# Replacing side chains in a minibinder against an Actinomycetes WH2 domain-containing protein

Target sequence, possibly one domain of the protein: MAYPDVVALLRTYLLPIVDPVEVVSRVPLPRPDQLVQIRRVGGTELRPVRDQPRVDVFCWAATDPAAWTLADLVRRSVHALAGTVLLGPTVYRVDETLGPRSLDDPPTGTPRVWMTFSVSVRADDAIAR

Starting binder, 63 residues: QPPDFETADDFFDALDELIKKYGPNGDYKERFDELLDDIDSPNFDWEELNEKFRRLAEELERQ

The site on this WH2 domain-containing protein centered on the strand residues Thr90 and Tyr92, with Pro48 and Val49 in a nearby loop. The target's Arg50, Arg93 and Arg122 added positive charge. The binder faced this surface with the first two of its three helices.

All structures and binding effects described here were predicted by a model, and none was measured. Each step began from the template, meaning the best design up to that point.

## Step 1: Phe12 to Met

Binder Phe12, in helix 1, lay against target Val49, Arg50, Tyr92 and Arg122, with a backbone hydrogen bond to Arg122. With Met there, the design ranked far worse. No reliable bound arrangement emerged. A flexible chain probably could not substitute for a broad, rigid ring.

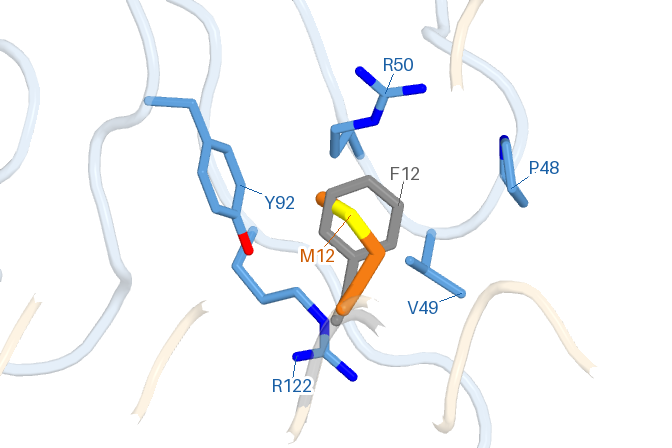
Phe12 (gray) to Met (orange), overlaid on the template's pose, with target Pro48, Val49, Arg50, Tyr92 and Arg122 in blue. Only one of the repeated predictions is pictured each time, with dashes for its possible hydrogen bonds; the description keeps to bonds found in a majority of the models.

## Step 2: Asp16 to Tyr

One turn along, binder Asp16 hydrogen-bonded to target Thr90 and Tyr92 and formed a salt bridge with Arg122. Predicted affinity fell sharply with Tyr, and the binder's placement became uncertain. A bulky, neutral ring was likely a poor match for a polar network built around a small carboxylate.

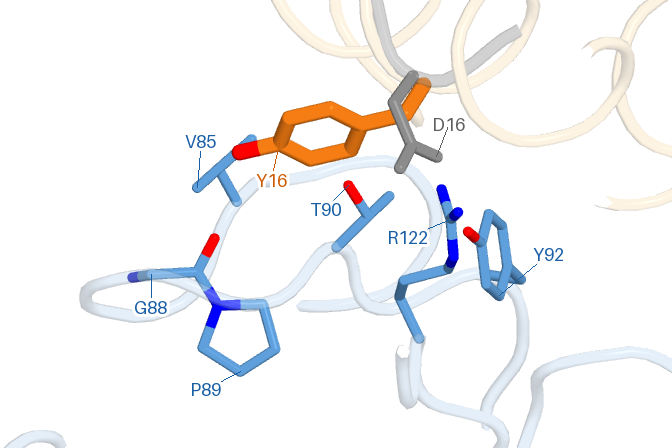
Asp16 to Tyr, overlaid on the template's pose near target Thr90, Tyr92 and Arg122.

## Step 3: Ala8 to Leu

Ala8, early in binder helix 1, rested on target Pro48. Its replacement by Leu was computed to be strongly unfavorable. The model found no convincing complex, perhaps because there was little room for more than a methyl group.

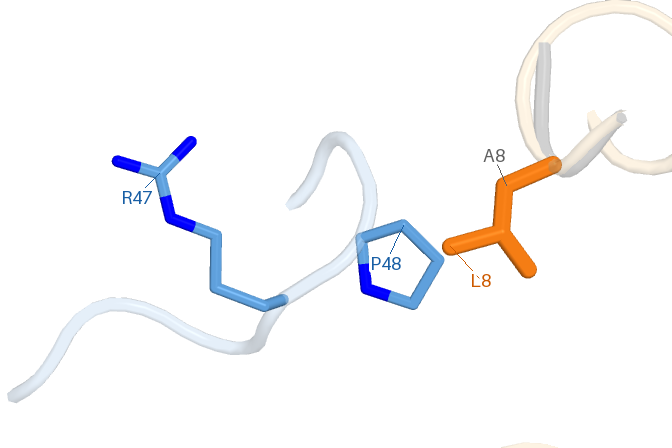
Ala8 to Leu, overlaid on the template's pose beside target Arg47 and Pro48.

## Step 4: Phe12 to Val

Val replaced the binder's Phe12 ring amid target Val49, Arg50, Tyr92 and Arg122. This variant was far inferior by the score and could not be placed reliably. Val is short and a weak helix former. Taken with Met, it suggested that hydrophobicity alone was not enough here.

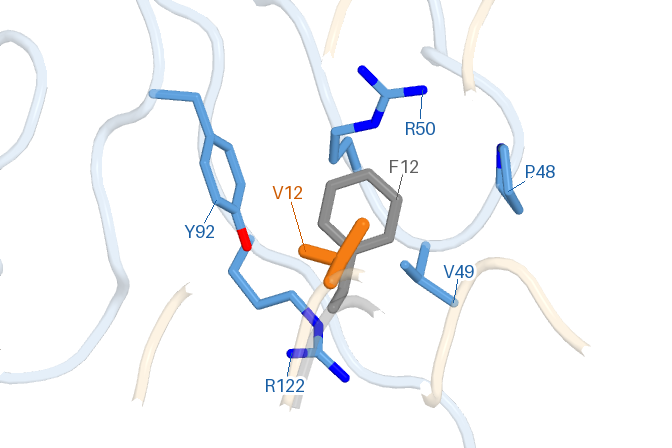
Phe12 to Val, overlaid on the template's pose among target Val49, Arg50, Tyr92 and Arg122.

## Step 5: Asp40 to Tyr

Binder Asp40, in helix 2, formed a salt bridge with target Arg50. The Tyr variant ranked worse, and its binding geometry was unresolved. Although aromatic rings can stack on arginine, that apparently did not make up for the lost negative charge.

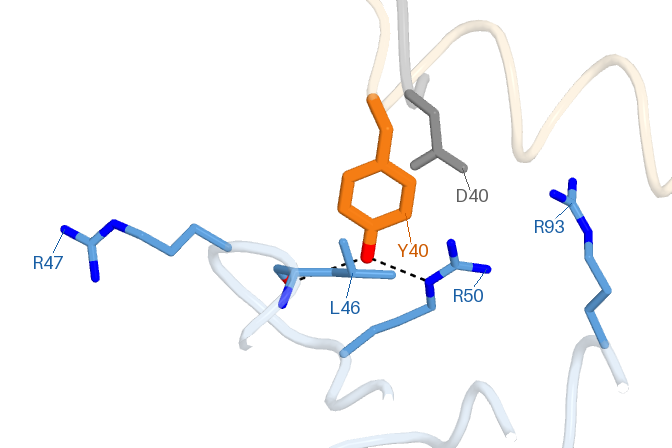
Asp40 to Tyr, with target Leu46, Arg47, Arg50 and Arg93.

## Step 6: Asp33 to Val

Also in helix 2, binder Asp33 held target Arg93 through a salt bridge and a backbone hydrogen bond. Val left predicted affinity about the same, so the template was kept. Val33 only grazed target Tyr92 and Arg93, while target Arg122 lost its salt bridge with binder Asp9 and its packing with Phe12. These interactions seemed to offer little net benefit.

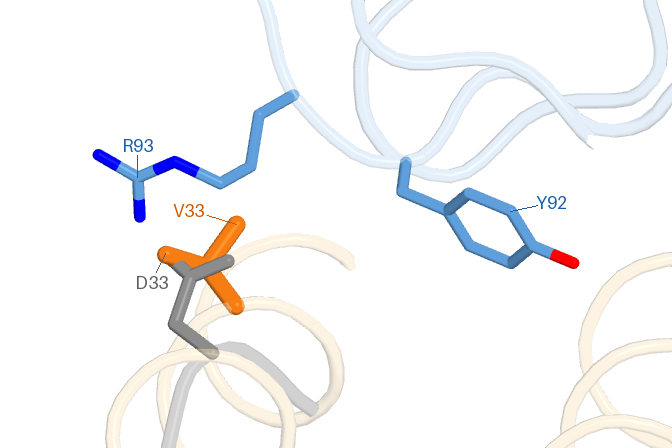
Asp33 to Val, beside target Tyr92 and Arg93.

## Step 7: Ile19 to Pro

Ile19, late in binder helix 1, covered target Gly83, Thr84, Thr90 and Tyr92. Pro was computed to be unfavorable. The binder shifted, leaving Pro19 in faint contact with target Arg47. Binder Asp9 and Phe12 lost interactions with target Arg122, and Asp16 no longer sat against target Thr90. Proline lacks the amide hydrogen a helix needs, so distortion may have compounded the lost packing.

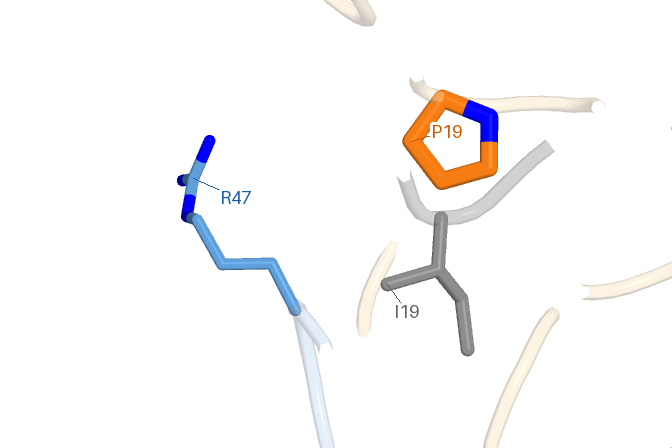
Ile19 to Pro near target Arg47, with the old binder overlaid on the new pose.

## Step 8: Leu15 to His, Asp16 to Gln, Asp33 to Gln and Asp40 to Trp

Binder Leu15 touched target Tyr92, while binder Asp16, Asp33 and Asp40 paired with target Arg122, Arg93 and Arg50, respectively. With all four replaced, predicted affinity fell steeply. No dependable pose remained. Removing so much negative charge opposite the arginines was a plausible cause, though no single replacement could be blamed.

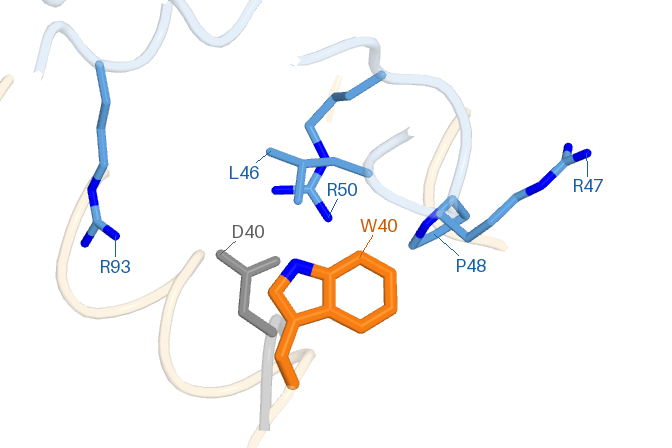
Asp40 to Trp, overlaid on the template's pose near target Arg47, Arg50 and Arg93.

## Step 9: Phe12 to Leu, Asp13 to Asn, Asp33 to Pro and Leu36 to Phe

Binder Phe12 lay among target Val49, Arg50, Tyr92 and Arg122. Binder Asp13 and Asp33 paired with target Arg122 and Arg93, respectively, and Leu36 leaned on target Tyr92 and Arg93. The combination was inferior by the score.

In a shifted pose, Leu12 reached only target Arg50 and Tyr92, and Asn13 offered Arg122 a hydrogen bond in place of a salt bridge. Pro33 had no lasting partner, while Phe36 kept those of Leu36. Reduced packing, lost charge or a helical proline could each have contributed.

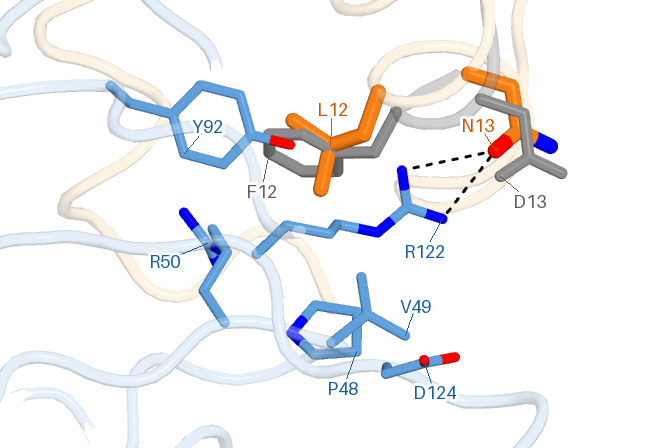
Phe12 to Leu and Asp13 to Asn, with target Val49, Arg50, Tyr92 and Arg122.

## Step 10: Phe12 to Asn, Asp16 to Ile, Ile19 to Leu and Asp33 to Gly

Binder Phe12, Asp16 and Ile19 all met target Tyr92 from one face of helix 1, and Asp33 engaged target Arg93. The variant ranked far worse and had no well-defined bound position. Putting a polar group at a packing position and a hydrocarbon at a hydrogen-bonding one probably mismatched the surface, but the effects were not separable.

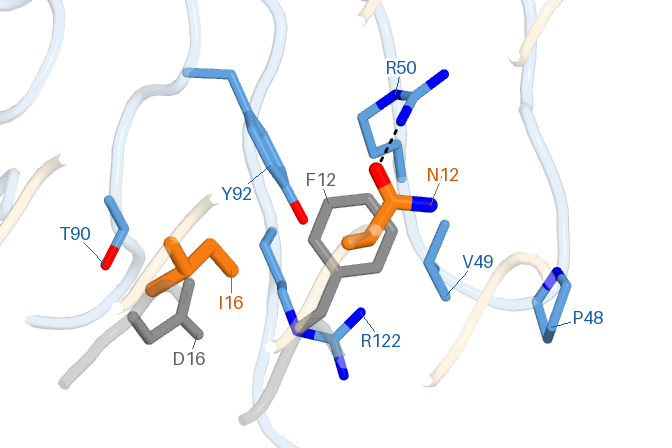
Phe12 to Asn and Asp16 to Ile, with target Val49, Arg50, Thr90, Tyr92 and Arg122.

## Step 11: Asp27 to Lys

Asp27 sat in the loop between binder helices 1 and 2, without persistent target contact. Predicted affinity rose with Lys, and this variant became the template. Lys27 had no regular target partner either, so direct contacts did not explain the gain. The charge reversal may have eased repulsion within the very acidic binder.

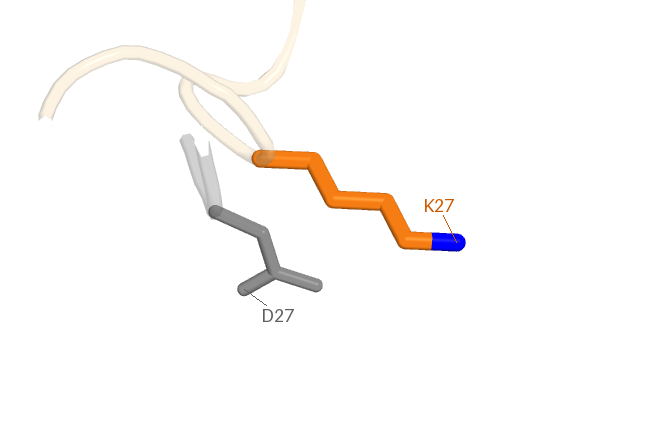
Asp27 to Lys, with no target residue near enough to draw.

## Step 12: Ala8 to Arg, Asp9 to Glu, Asp33 to Asn and Asp40 to Ala

In the new template, Ala8 rested on target Pro48, and Asp9 only brushed target Val49 and Arg122. Asp33 paired with target Arg93, and Asp40 with both Arg50 and Arg93. Together the replacements were computed to be highly unfavorable, and no trustworthy complex resulted. Crowding at position 8 and lost charge at 40 would fit steps 3 and 5, although neither was isolated here.

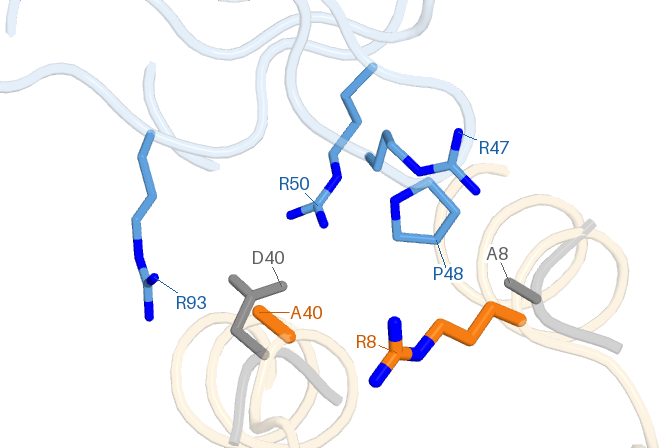
Asp40 to Ala and Ala8 to Arg, overlaid on the template's pose near target Arg47, Pro48, Arg50 and Arg93.

## Step 13: Asp33 to Ala

Binder Asp33, still joined to target Arg93 by a salt bridge and a backbone hydrogen bond, was shortened to Ala. The result was superior by the score and became the template, retaining Lys27.

Ala33 scarcely reached Arg93, but binder Leu36 gained a backbone hydrogen bond to it, and binder Lys29 gained a hydrogen bond to the backbone of target His79. Ala favors helices more than Asp or Val does, and may have let helix 2 settle more snugly. That would also fit the unchanged ranking with Val.

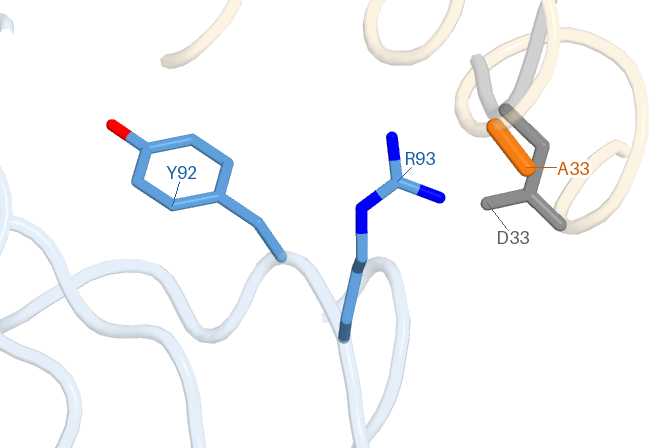
Asp33 to Ala, beside target Tyr92 and Arg93.

## Step 14: Lys52 to Ala

Lys52, in binder helix 3, had no sustained contact with the target. The Ala variant ranked about level with the template and was not carried forward. Ala52 also stayed out of the interface, and the Lys side chain seemed dispensable.

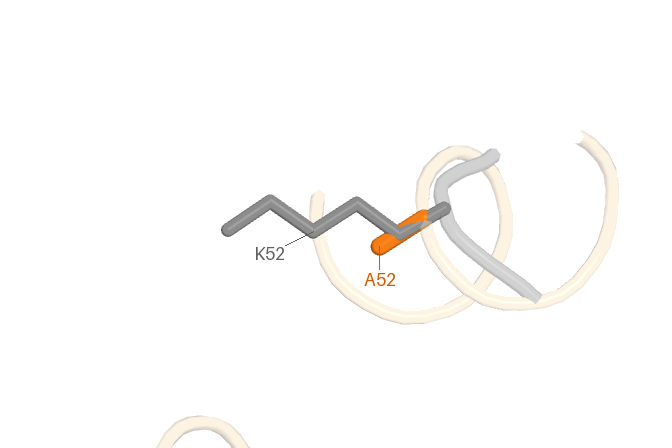
Lys52 to Ala, with no target residue within drawing range.

## Step 15: Leu49 to Val

Binder Leu49 also lay in helix 3, outside the interface. With Val, predicted affinity fell. The new residue did not engage the target, yet binder Leu36 lost its packing and backbone hydrogen bond with target Arg93. Leu49 may therefore have supported helix 2 from within the fold.

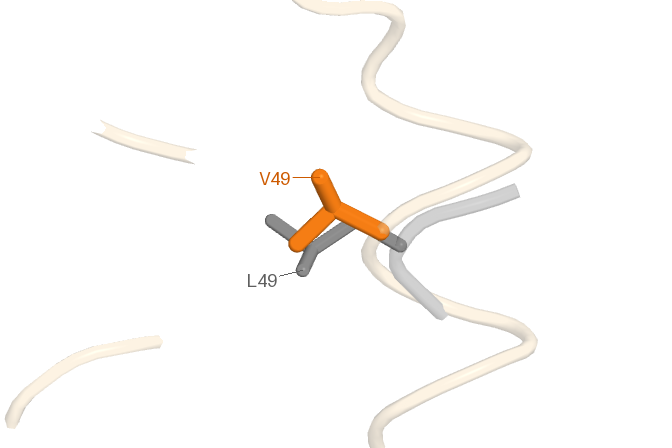
Binder Leu49 to Val, with no target residue close enough to show.

## Step 16: Asp9 to Arg, Ala14 to Gly, Pro24 to Lys and Leu60 to Ile

Binder Asp9 lightly touched target Val49 and Arg122. Ala14 in helix 1, Pro24 in the following loop and Leu60 in helix 3 had no consistent target partners. The combination ranked better, and all four replacements entered the template.

Arg9 lay against target Val49 and Asp125 and formed a salt bridge with Asp125, despite the like charge of target Arg122 nearby. The other three remained outside the interface. Arginine's reach offered a plausible explanation, but it was never tested alone.

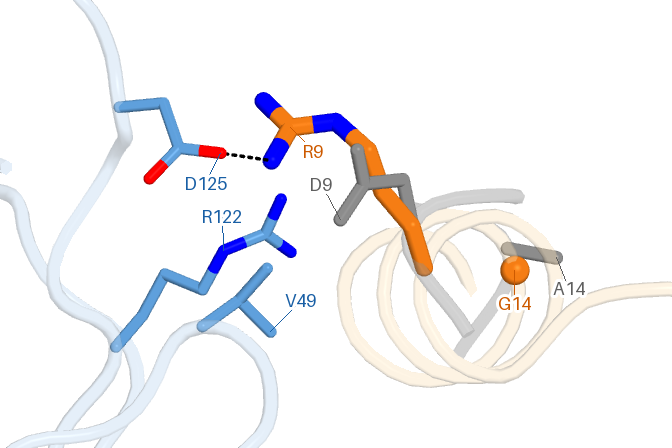
Asp9 to Arg and Ala14 to Gly, with target Val49, Arg122 and Asp125.

## Step 17: Asp45 to Ser

Asp45, in the loop before binder helix 3, made no stable target contact. Its replacement by Ser was computed to be roughly neutral, and the template stood. Ser45 found no target partner either, suggesting that removing a negative charge was not helpful everywhere.

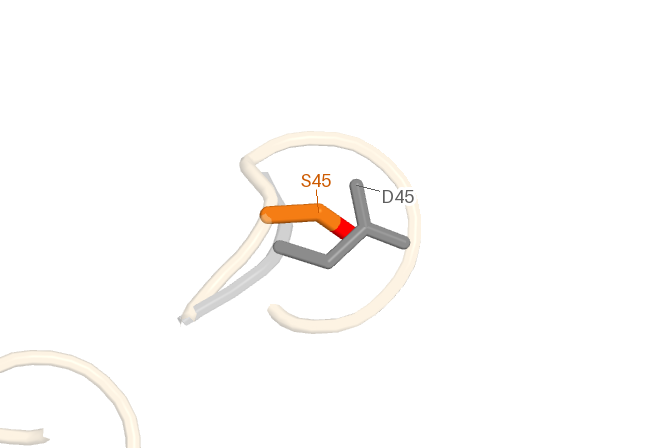
Asp45 to Ser, with no target residue near enough to appear.

## The final design and what the target wants

The best design was the template from step 16: QPPDFETARDFFDGLDELIKKYGKNGKYKERFAELLDDIDSPNFDWEELNEKFRRLAEEIERQ

It carried Asp9 to Arg, Ala14 to Gly, Pro24 to Lys, Asp27 to Lys, Asp33 to Ala and Leu60 to Ile. It ranked far better than the start, and its interface was predicted with confidence.

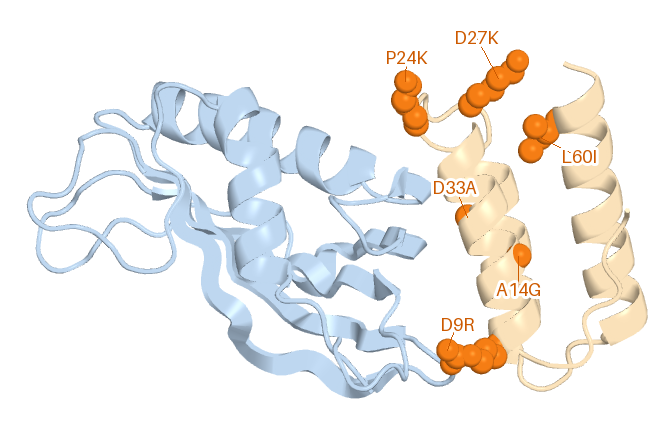
The final complex, with the target pale blue, the binder pale orange and side chains that differ from the start as orange spheres.

On binder helix 1, the predictions favored a small Ala8 against target Pro48, an aromatic Phe12 between that loop and target Tyr92, and Asp16 linking target Thr90, Tyr92 and Arg122. Hydrophobic binder residues Leu15, Ile19 and Leu36 completed the packing around Tyr92. The binder's acidic Asp13, Asp37 and Asp40 met the target's arginines, though of these acids only Asp40 was tested alone.

The predictions also favored Ala over a salt bridge at binder position 33, Lys at 27, Leu at 49 and, as part of a group, Arg9 reaching target Asp125. They disfavored bulk at position 8, loss of the ring at 12, aromatic residues in place of the acids at 16 and 40, and proline in the contacting helices.